Engineer: This site on an ester cyclase from Actinomycetes combines a strand edge that needs hydrogen-bond partners with a hydrophobic surface bordered by charges. A minibinder has to suit both.

The target sequence is: MLFTHEYSVIQDVLTPDFVDHFAPPWDPPGREGVAHRFGQAADALTTRRVEVVVSVCEGDILAQAIELHFEHTGEFMGLPPTGRAFTIGGSNTFRFREGRIAEHWGVFDVAKIPDLLAAAPGPEGGWSSMWEPGAPHGGRPANGAPGPG

The starting binder is: MEYIIRVLLRDGSIRERRYELDDRASLEEVLLAAAAAAYEEKMADAGIPPDASPLGGRGRRLFERLERRRR

Co-folded model of the target and the binder:
Amino acid sequence: MLFTHEYSVIQDVLTPDFVDHFAPPWDPPGREGVAHRFGQAADALTTRRVEVVVSVCEGDILAQAIELHFEHTGEFMGLPPTGRAFTIGGSNTFRFREGRIAEHWGVFDVAKIPDLLAAAPGPEGGWSSMWEPGAPHGGRPANGAPGPG
Amino acid sequence: MEYIIRVLLRDGSIRERRYELDDRASLEEVLLAAAAAAYEEKMADAGIPPDASPLGGRGRRLFERLERRRR
């Protein structure tokens, strides 16, 4: 994606001592690693829609559930683009300090992308279609979070 | 690129905003700017105006800058 001198957004929104706690071991955990999170697959994909399904905030912590809707528009591991659309789910949690993001915990299901890009034309639903009511693993997840409301 | 942000408000409702962003904007940049904007939405919902928030309106202005580049 973009690695330009226009990275003022990154410097404007992140603290100088920013830490990305779940950065993979091949990425730096600070500001410099932010541009590399989606790795080699990023060059093969066009982001068509981003849904922040919900954002919740308590004090200086913001947590978001996210769906990323991609189209396979570029070469991936020597394979030509297929035009296939698919969805990857994930979450981002941030701690803010003094007007900027100081810490990040992010998880996206990127390990499935090579299989999705290499598969024959298939369903467009991705992970979200696995959560339909009545699915074998569907329904409300059991959780330790506070109940409704 | 279509961007949809939903924020849970104090009254239990969900505020949804939709944006059309430049395809050349980095996904990482957009996610960070949107997080800052969502945080300021929560502060405003709690009665903390942008001038009084720790972000000083920065989150919203950054996100609007990304939108303006490619409307």

Analyst: All structures and binding effects here are computed, not measured. The binder's first strand pairs with the target's backbone at R48, V50, V52 and S55, while its first helix lies across target F38, F94 and F96. Each candidate is compared with the parent sequence, the best design up to that point.

Engineer: Binder D23 sits in a loop with no lasting target contact. Does D23Y bring about stronger binding than the parent sequence?

Analyst: No, predicted binding matches it. The tyrosine finds no steady partner either, which may explain why. Elsewhere, binder L32 gains target I101 and binder L31 loses target F38. D23 stays.

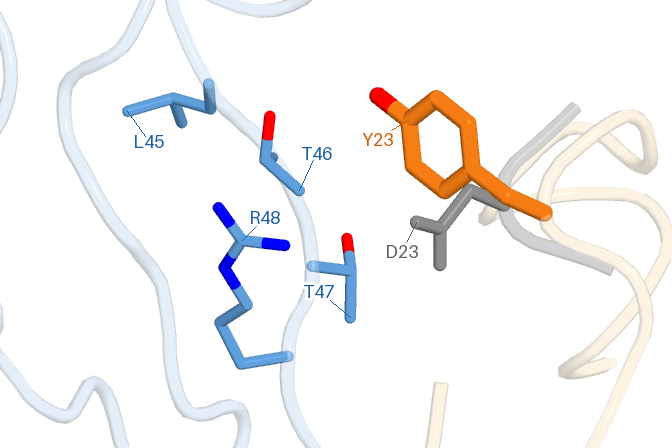
Binder D23Y near target T46, T47 and R48, with the old side chain gray, the new one orange and target residues blue. The close-ups each come from a single predicted structure, whose polar contacts are dashed; only those that persist from model to model count as bonds in the text.

Engineer: E29, in the binder's first helix, rests against target V9. Does E29V make this a weaker binder?

Analyst: Not weaker, just equivalent in the prediction. Valine touches target E6, V9 and F38, and binder S26 hydrogen-bonds to that E6, but binder L27 and L31 lose F38. The changes may cancel, and E29 remains.

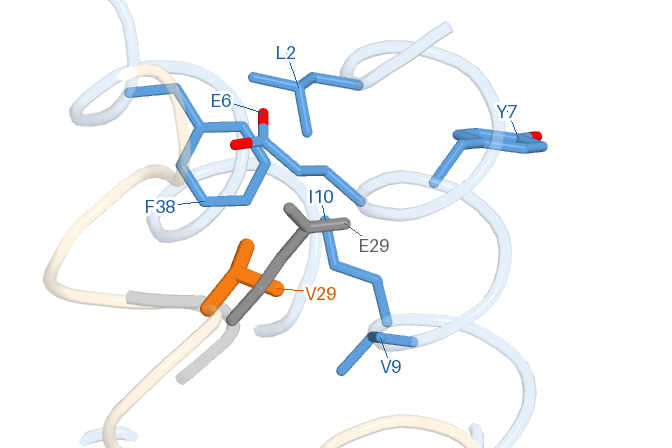
Binder E29V beside target E6, V9 and F38.

Engineer: R58, in the binder's second helix, lies near target R100, another positive charge. What happens to affinity with R58K?

Analyst: Predicted affinity holds steady. Lysine forms a salt bridge with target D12, but such pairs often gain little when water competes for them, as it may here. R58 stays.

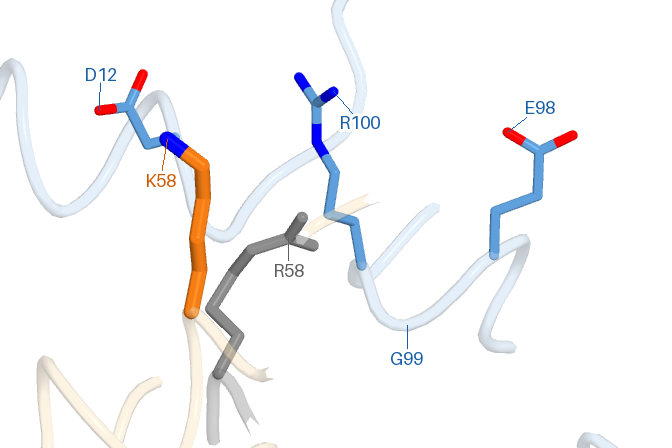
Binder R58K with target D12 and R100.

Engineer: K42, in the binder's first helix, touches target C57. Up, down or flat: how does K42R affect binding?

Analyst: Up, by prediction, so K42R enters the parent sequence. Arginine still meets C57, while binder I5 and L31 lose target V52 and F38, respectively. Its broad, flat end group might cover the surface better, but the contacts don't explain the gain.

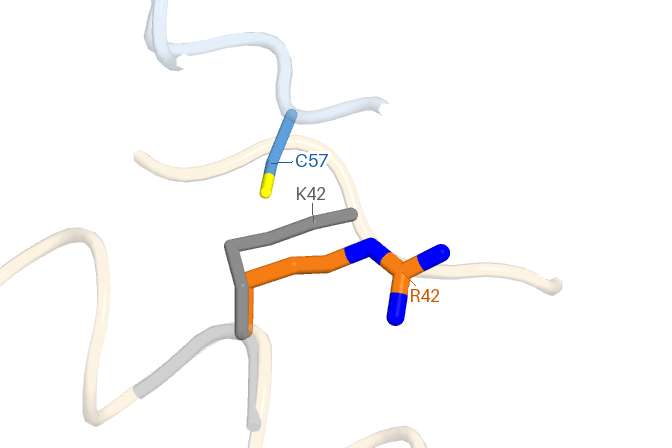
Binder K42R next to target C57.

Engineer: R65, in the binder's second helix, forms a salt bridge with target D12. If R65L were made, would binding suffer?

Analyst: No, it is expected to hold steady. Leucine gives up the bridge and only grazes target Y7, suggesting that the charge pair contributes little. R65 is kept.

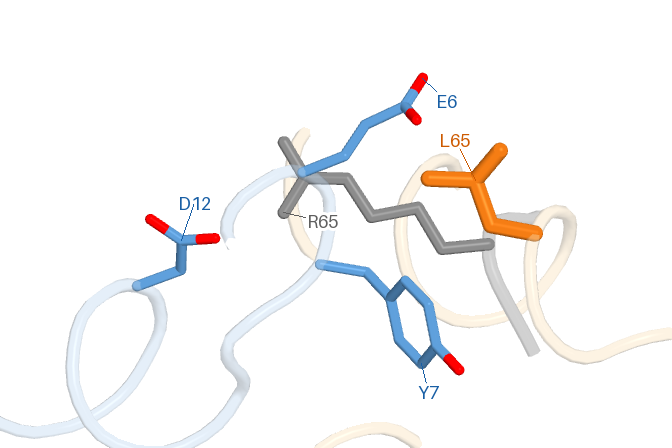
Binder R65L with target Y7 and D12.

Engineer: Y3, on the binder's first strand, lies against target V50 and V52. Does Y3L strengthen binding?

Analyst: Yes, stronger binding is predicted, and Y3L is carried forward. Leucine keeps only V50, but binder V30, L31 and A38 now reach target V50, F38 and L62, respectively. The smaller side chain may let the first helix settle against this hydrophobic surface.

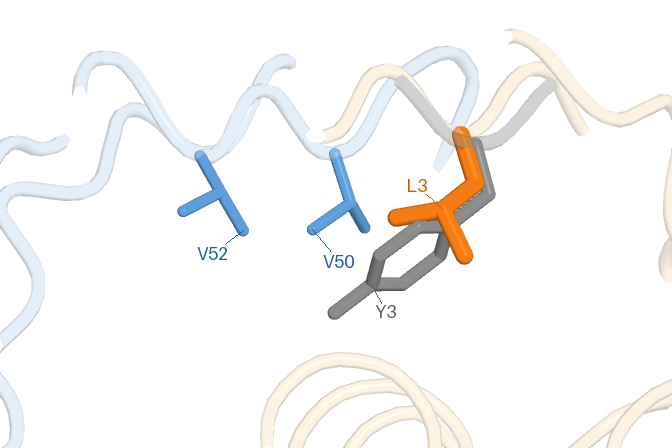
Binder Y3L beside target V50 and V52.

Engineer: Y39, in the binder's first helix, contacts target C57 and F96. Does Y39F weaken binding?

Analyst: No, the two are computed to be equivalent. Phenylalanine keeps both contacts and adds target D60, while binder L32 picks up target V13. The hydroxyl seems dispensable, though Y39 stays.

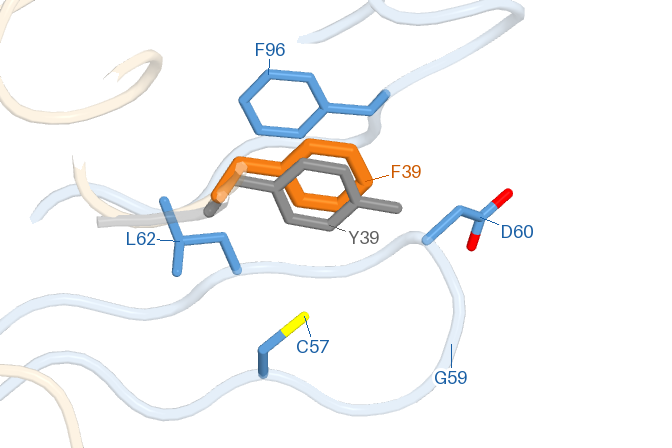
Binder Y39F among target C57, D60 and F96.

Engineer: A36, in the same binder helix, just brushes target F96. What happens to affinity when A36L is introduced?

Analyst: Modelled affinity holds steady. Leucine reaches target V13, F96 and I101, so there appears to be room, but the contacts don't say why filling it brings no gain. Alanine remains.

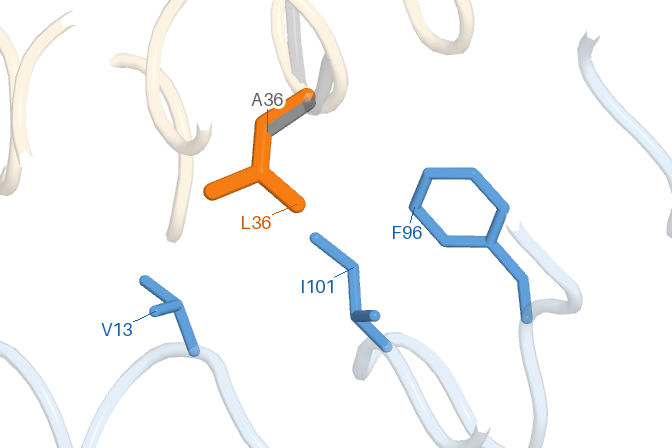
Binder A36L with target V13, F96 and I101.

Engineer: Binder L55, in a loop, touches target G99. Is binding up, down or flat with L55F?

Analyst: Flat, in the prediction. The ring meets target V13 and F96 instead, perhaps exchanging one modest contribution for another. The parent sequence keeps L55.

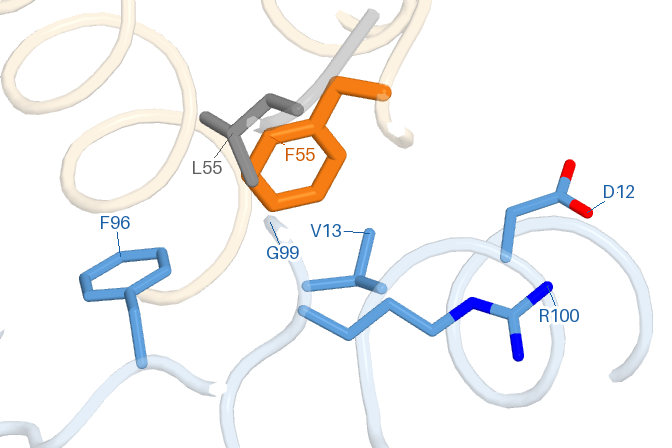
Binder L55F near target V13, F96 and G99.

Engineer: Binder R58 now leans on target D12 and is still close to target R100. Would binding suffer with R58I?

Analyst: No, it is predicted to hold steady. Isoleucine touches target D12 and V13 and removes the like-charge pairing, while binder L55 loses target G99. With arginine, lysine and isoleucine all comparable, charge here probably matters little. R58 stays.

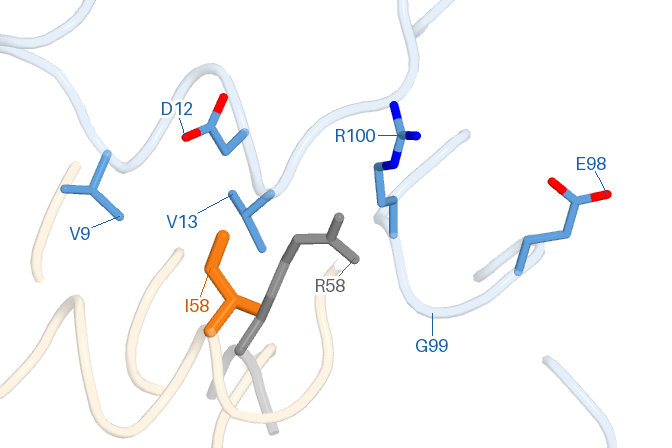
Binder R58I with target D12, V13 and R100.

Engineer: Binder Y39 still sits against target C57 and F96. Does Y39H give stronger binding?

Analyst: No, computed binding matches the parent sequence, which is retained. The smaller, more polar ring keeps only F96, and binder R65 gains target V9. The C57 contact seems not to be essential for this position.

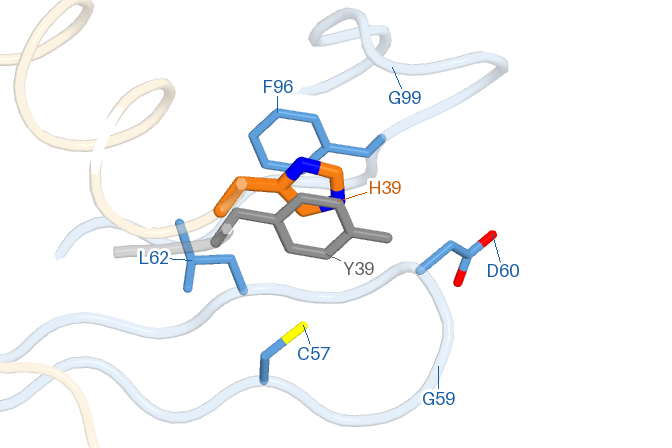
Binder Y39H near target C57 and F96.

Engineer: L32, in the binder's first helix, contacts target L14. Does L32F make a weaker binder?

Analyst: Not weaker, just equivalent as modelled. Phenylalanine keeps L14 and adds target F18, V34, F94, I101 and H104. The cost of fitting a bulky ring may offset the wider contact. L32 remains.

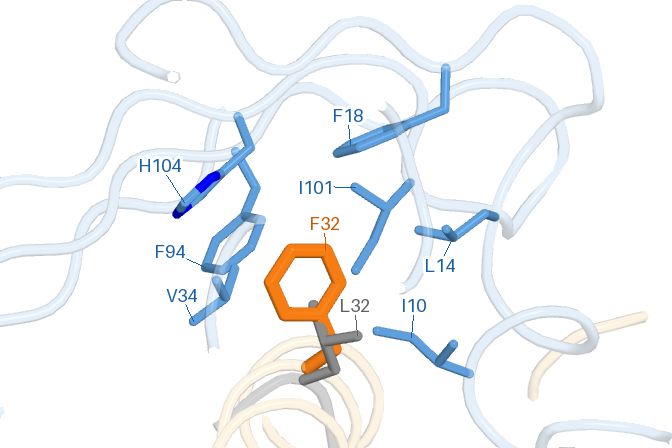
Binder L32F among target L14, F18, V34, F94, I101 and H104.

Engineer: Binder L27, early in that helix, nestles against target F38, L68 and F70. What does L27T do to affinity?

Analyst: Predicted affinity holds steady. Threonine keeps F38 and L68, loses F70 and hydrogen-bonds to target T47. Binder L31 loses F38, and binder M1 gains target R48. The polar bond may compensate for lost hydrophobic packing. L27 stays.

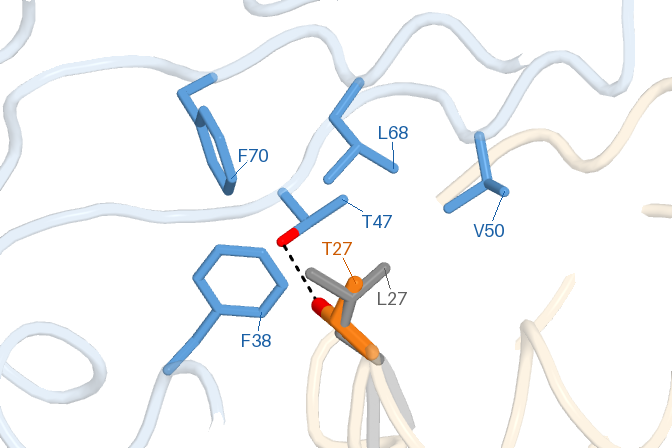
Binder L27T with target F38, T47, L68 and F70.

Engineer: F63, in the binder's second helix, makes no persistent target contact. Up, down or flat for F63I?

Analyst: Predicted binding goes up, and F63I joins the parent sequence. Isoleucine has no steady target contact either, though binder L32 gains target V13. The effect may come through the binder's own packing, but the contacts don't establish that.

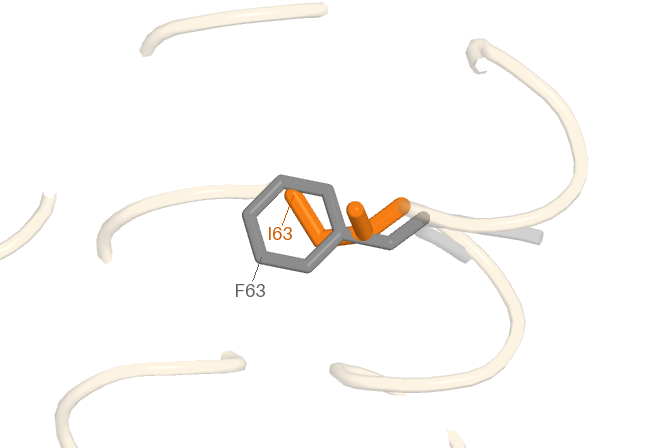
Binder F63I, with no target residue close enough to draw.

Engineer: In this parent sequence, binder Y39 again touches target C57 and F96. If Y39F were made here, would binding suffer?

Analyst: No, it is expected to hold steady. Phenylalanine keeps both and adds target D60, as before, so the hydroxyl looks unimportant in either setting. Y39 is kept.

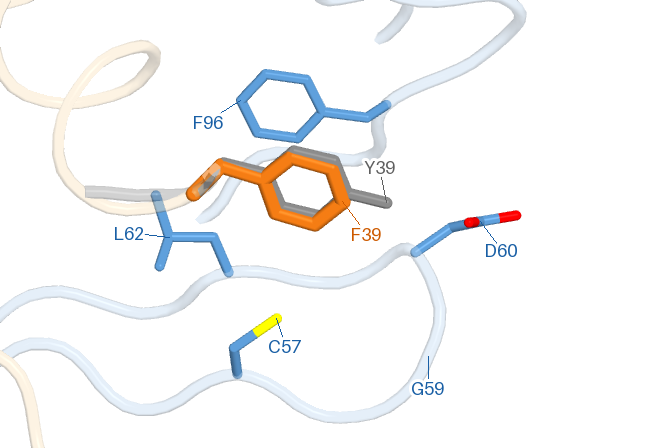
Binder Y39F beside target C57, D60 and F96.

Engineer: I4, on the binder's first strand, touches target R49 and E51 and makes backbone hydrogen bonds with target V50 and V52. Does I4M bring stronger binding?

Analyst: No, modelled binding is about the same. Methionine keeps the backbone bonds and E51 but loses R49, and binder R6 loses its salt bridge to E51. Binder I5 gains target V52, and binder L32 gains target I10. The preserved strand pairing may cushion the change. I4 stays.

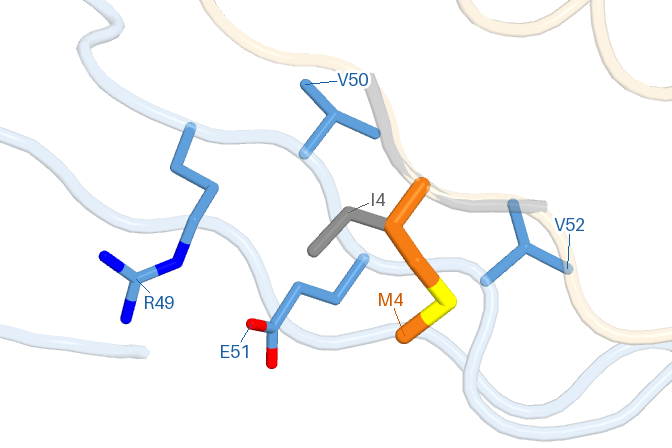
Binder I4M along target R49, V50, E51 and V52.

Engineer: Which candidate ranks highest overall?

Analyst: The one with the substitutions Y3L/K42R/F63I. It is predicted to bind far better than the start, and its interface is modelled with confidence.

Its sequence is: MELIIRVLLRDGSIRERRYELDDRASLEEVLLAAAAAAYEERMADAGIPPDASPLGGRGRRLIERLERRRR

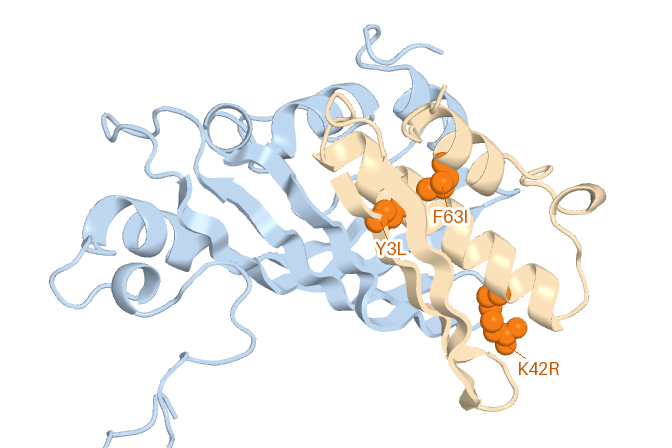
The whole final complex, with the target pale blue, the binder pale orange and side chains that differ from the start as orange spheres.

Engineer: What does this target want from a binder?

Analyst: The predictions favor a paired strand beside a hydrophobic helix face. Binder E2, I4, R6 and L8 supply backbone hydrogen bonds, and R6 also pairs with target E51. Binder L27, L31, L32 and A35 offer nonpolar side chains to a surface that includes target V13, L14, F38, L68 and F94. At binder position 39, each ring tried serves about equally against target F96.

Within that framework, they favor leucine over tyrosine at binder position 3 against target V50, arginine over lysine at 42 against target C57, and isoleucine over phenylalanine at 63, outside the contact surface.

No substitution ranks clearly below its parent sequence, so the cautions are limited. Avoid the original aromatic residues at binder positions 3 and 63, and don't count on extra bulk at 32, 36 or 55, or on removing charge at 29, 58 or 65. Those changes alter contacts while leaving predicted binding about where it is.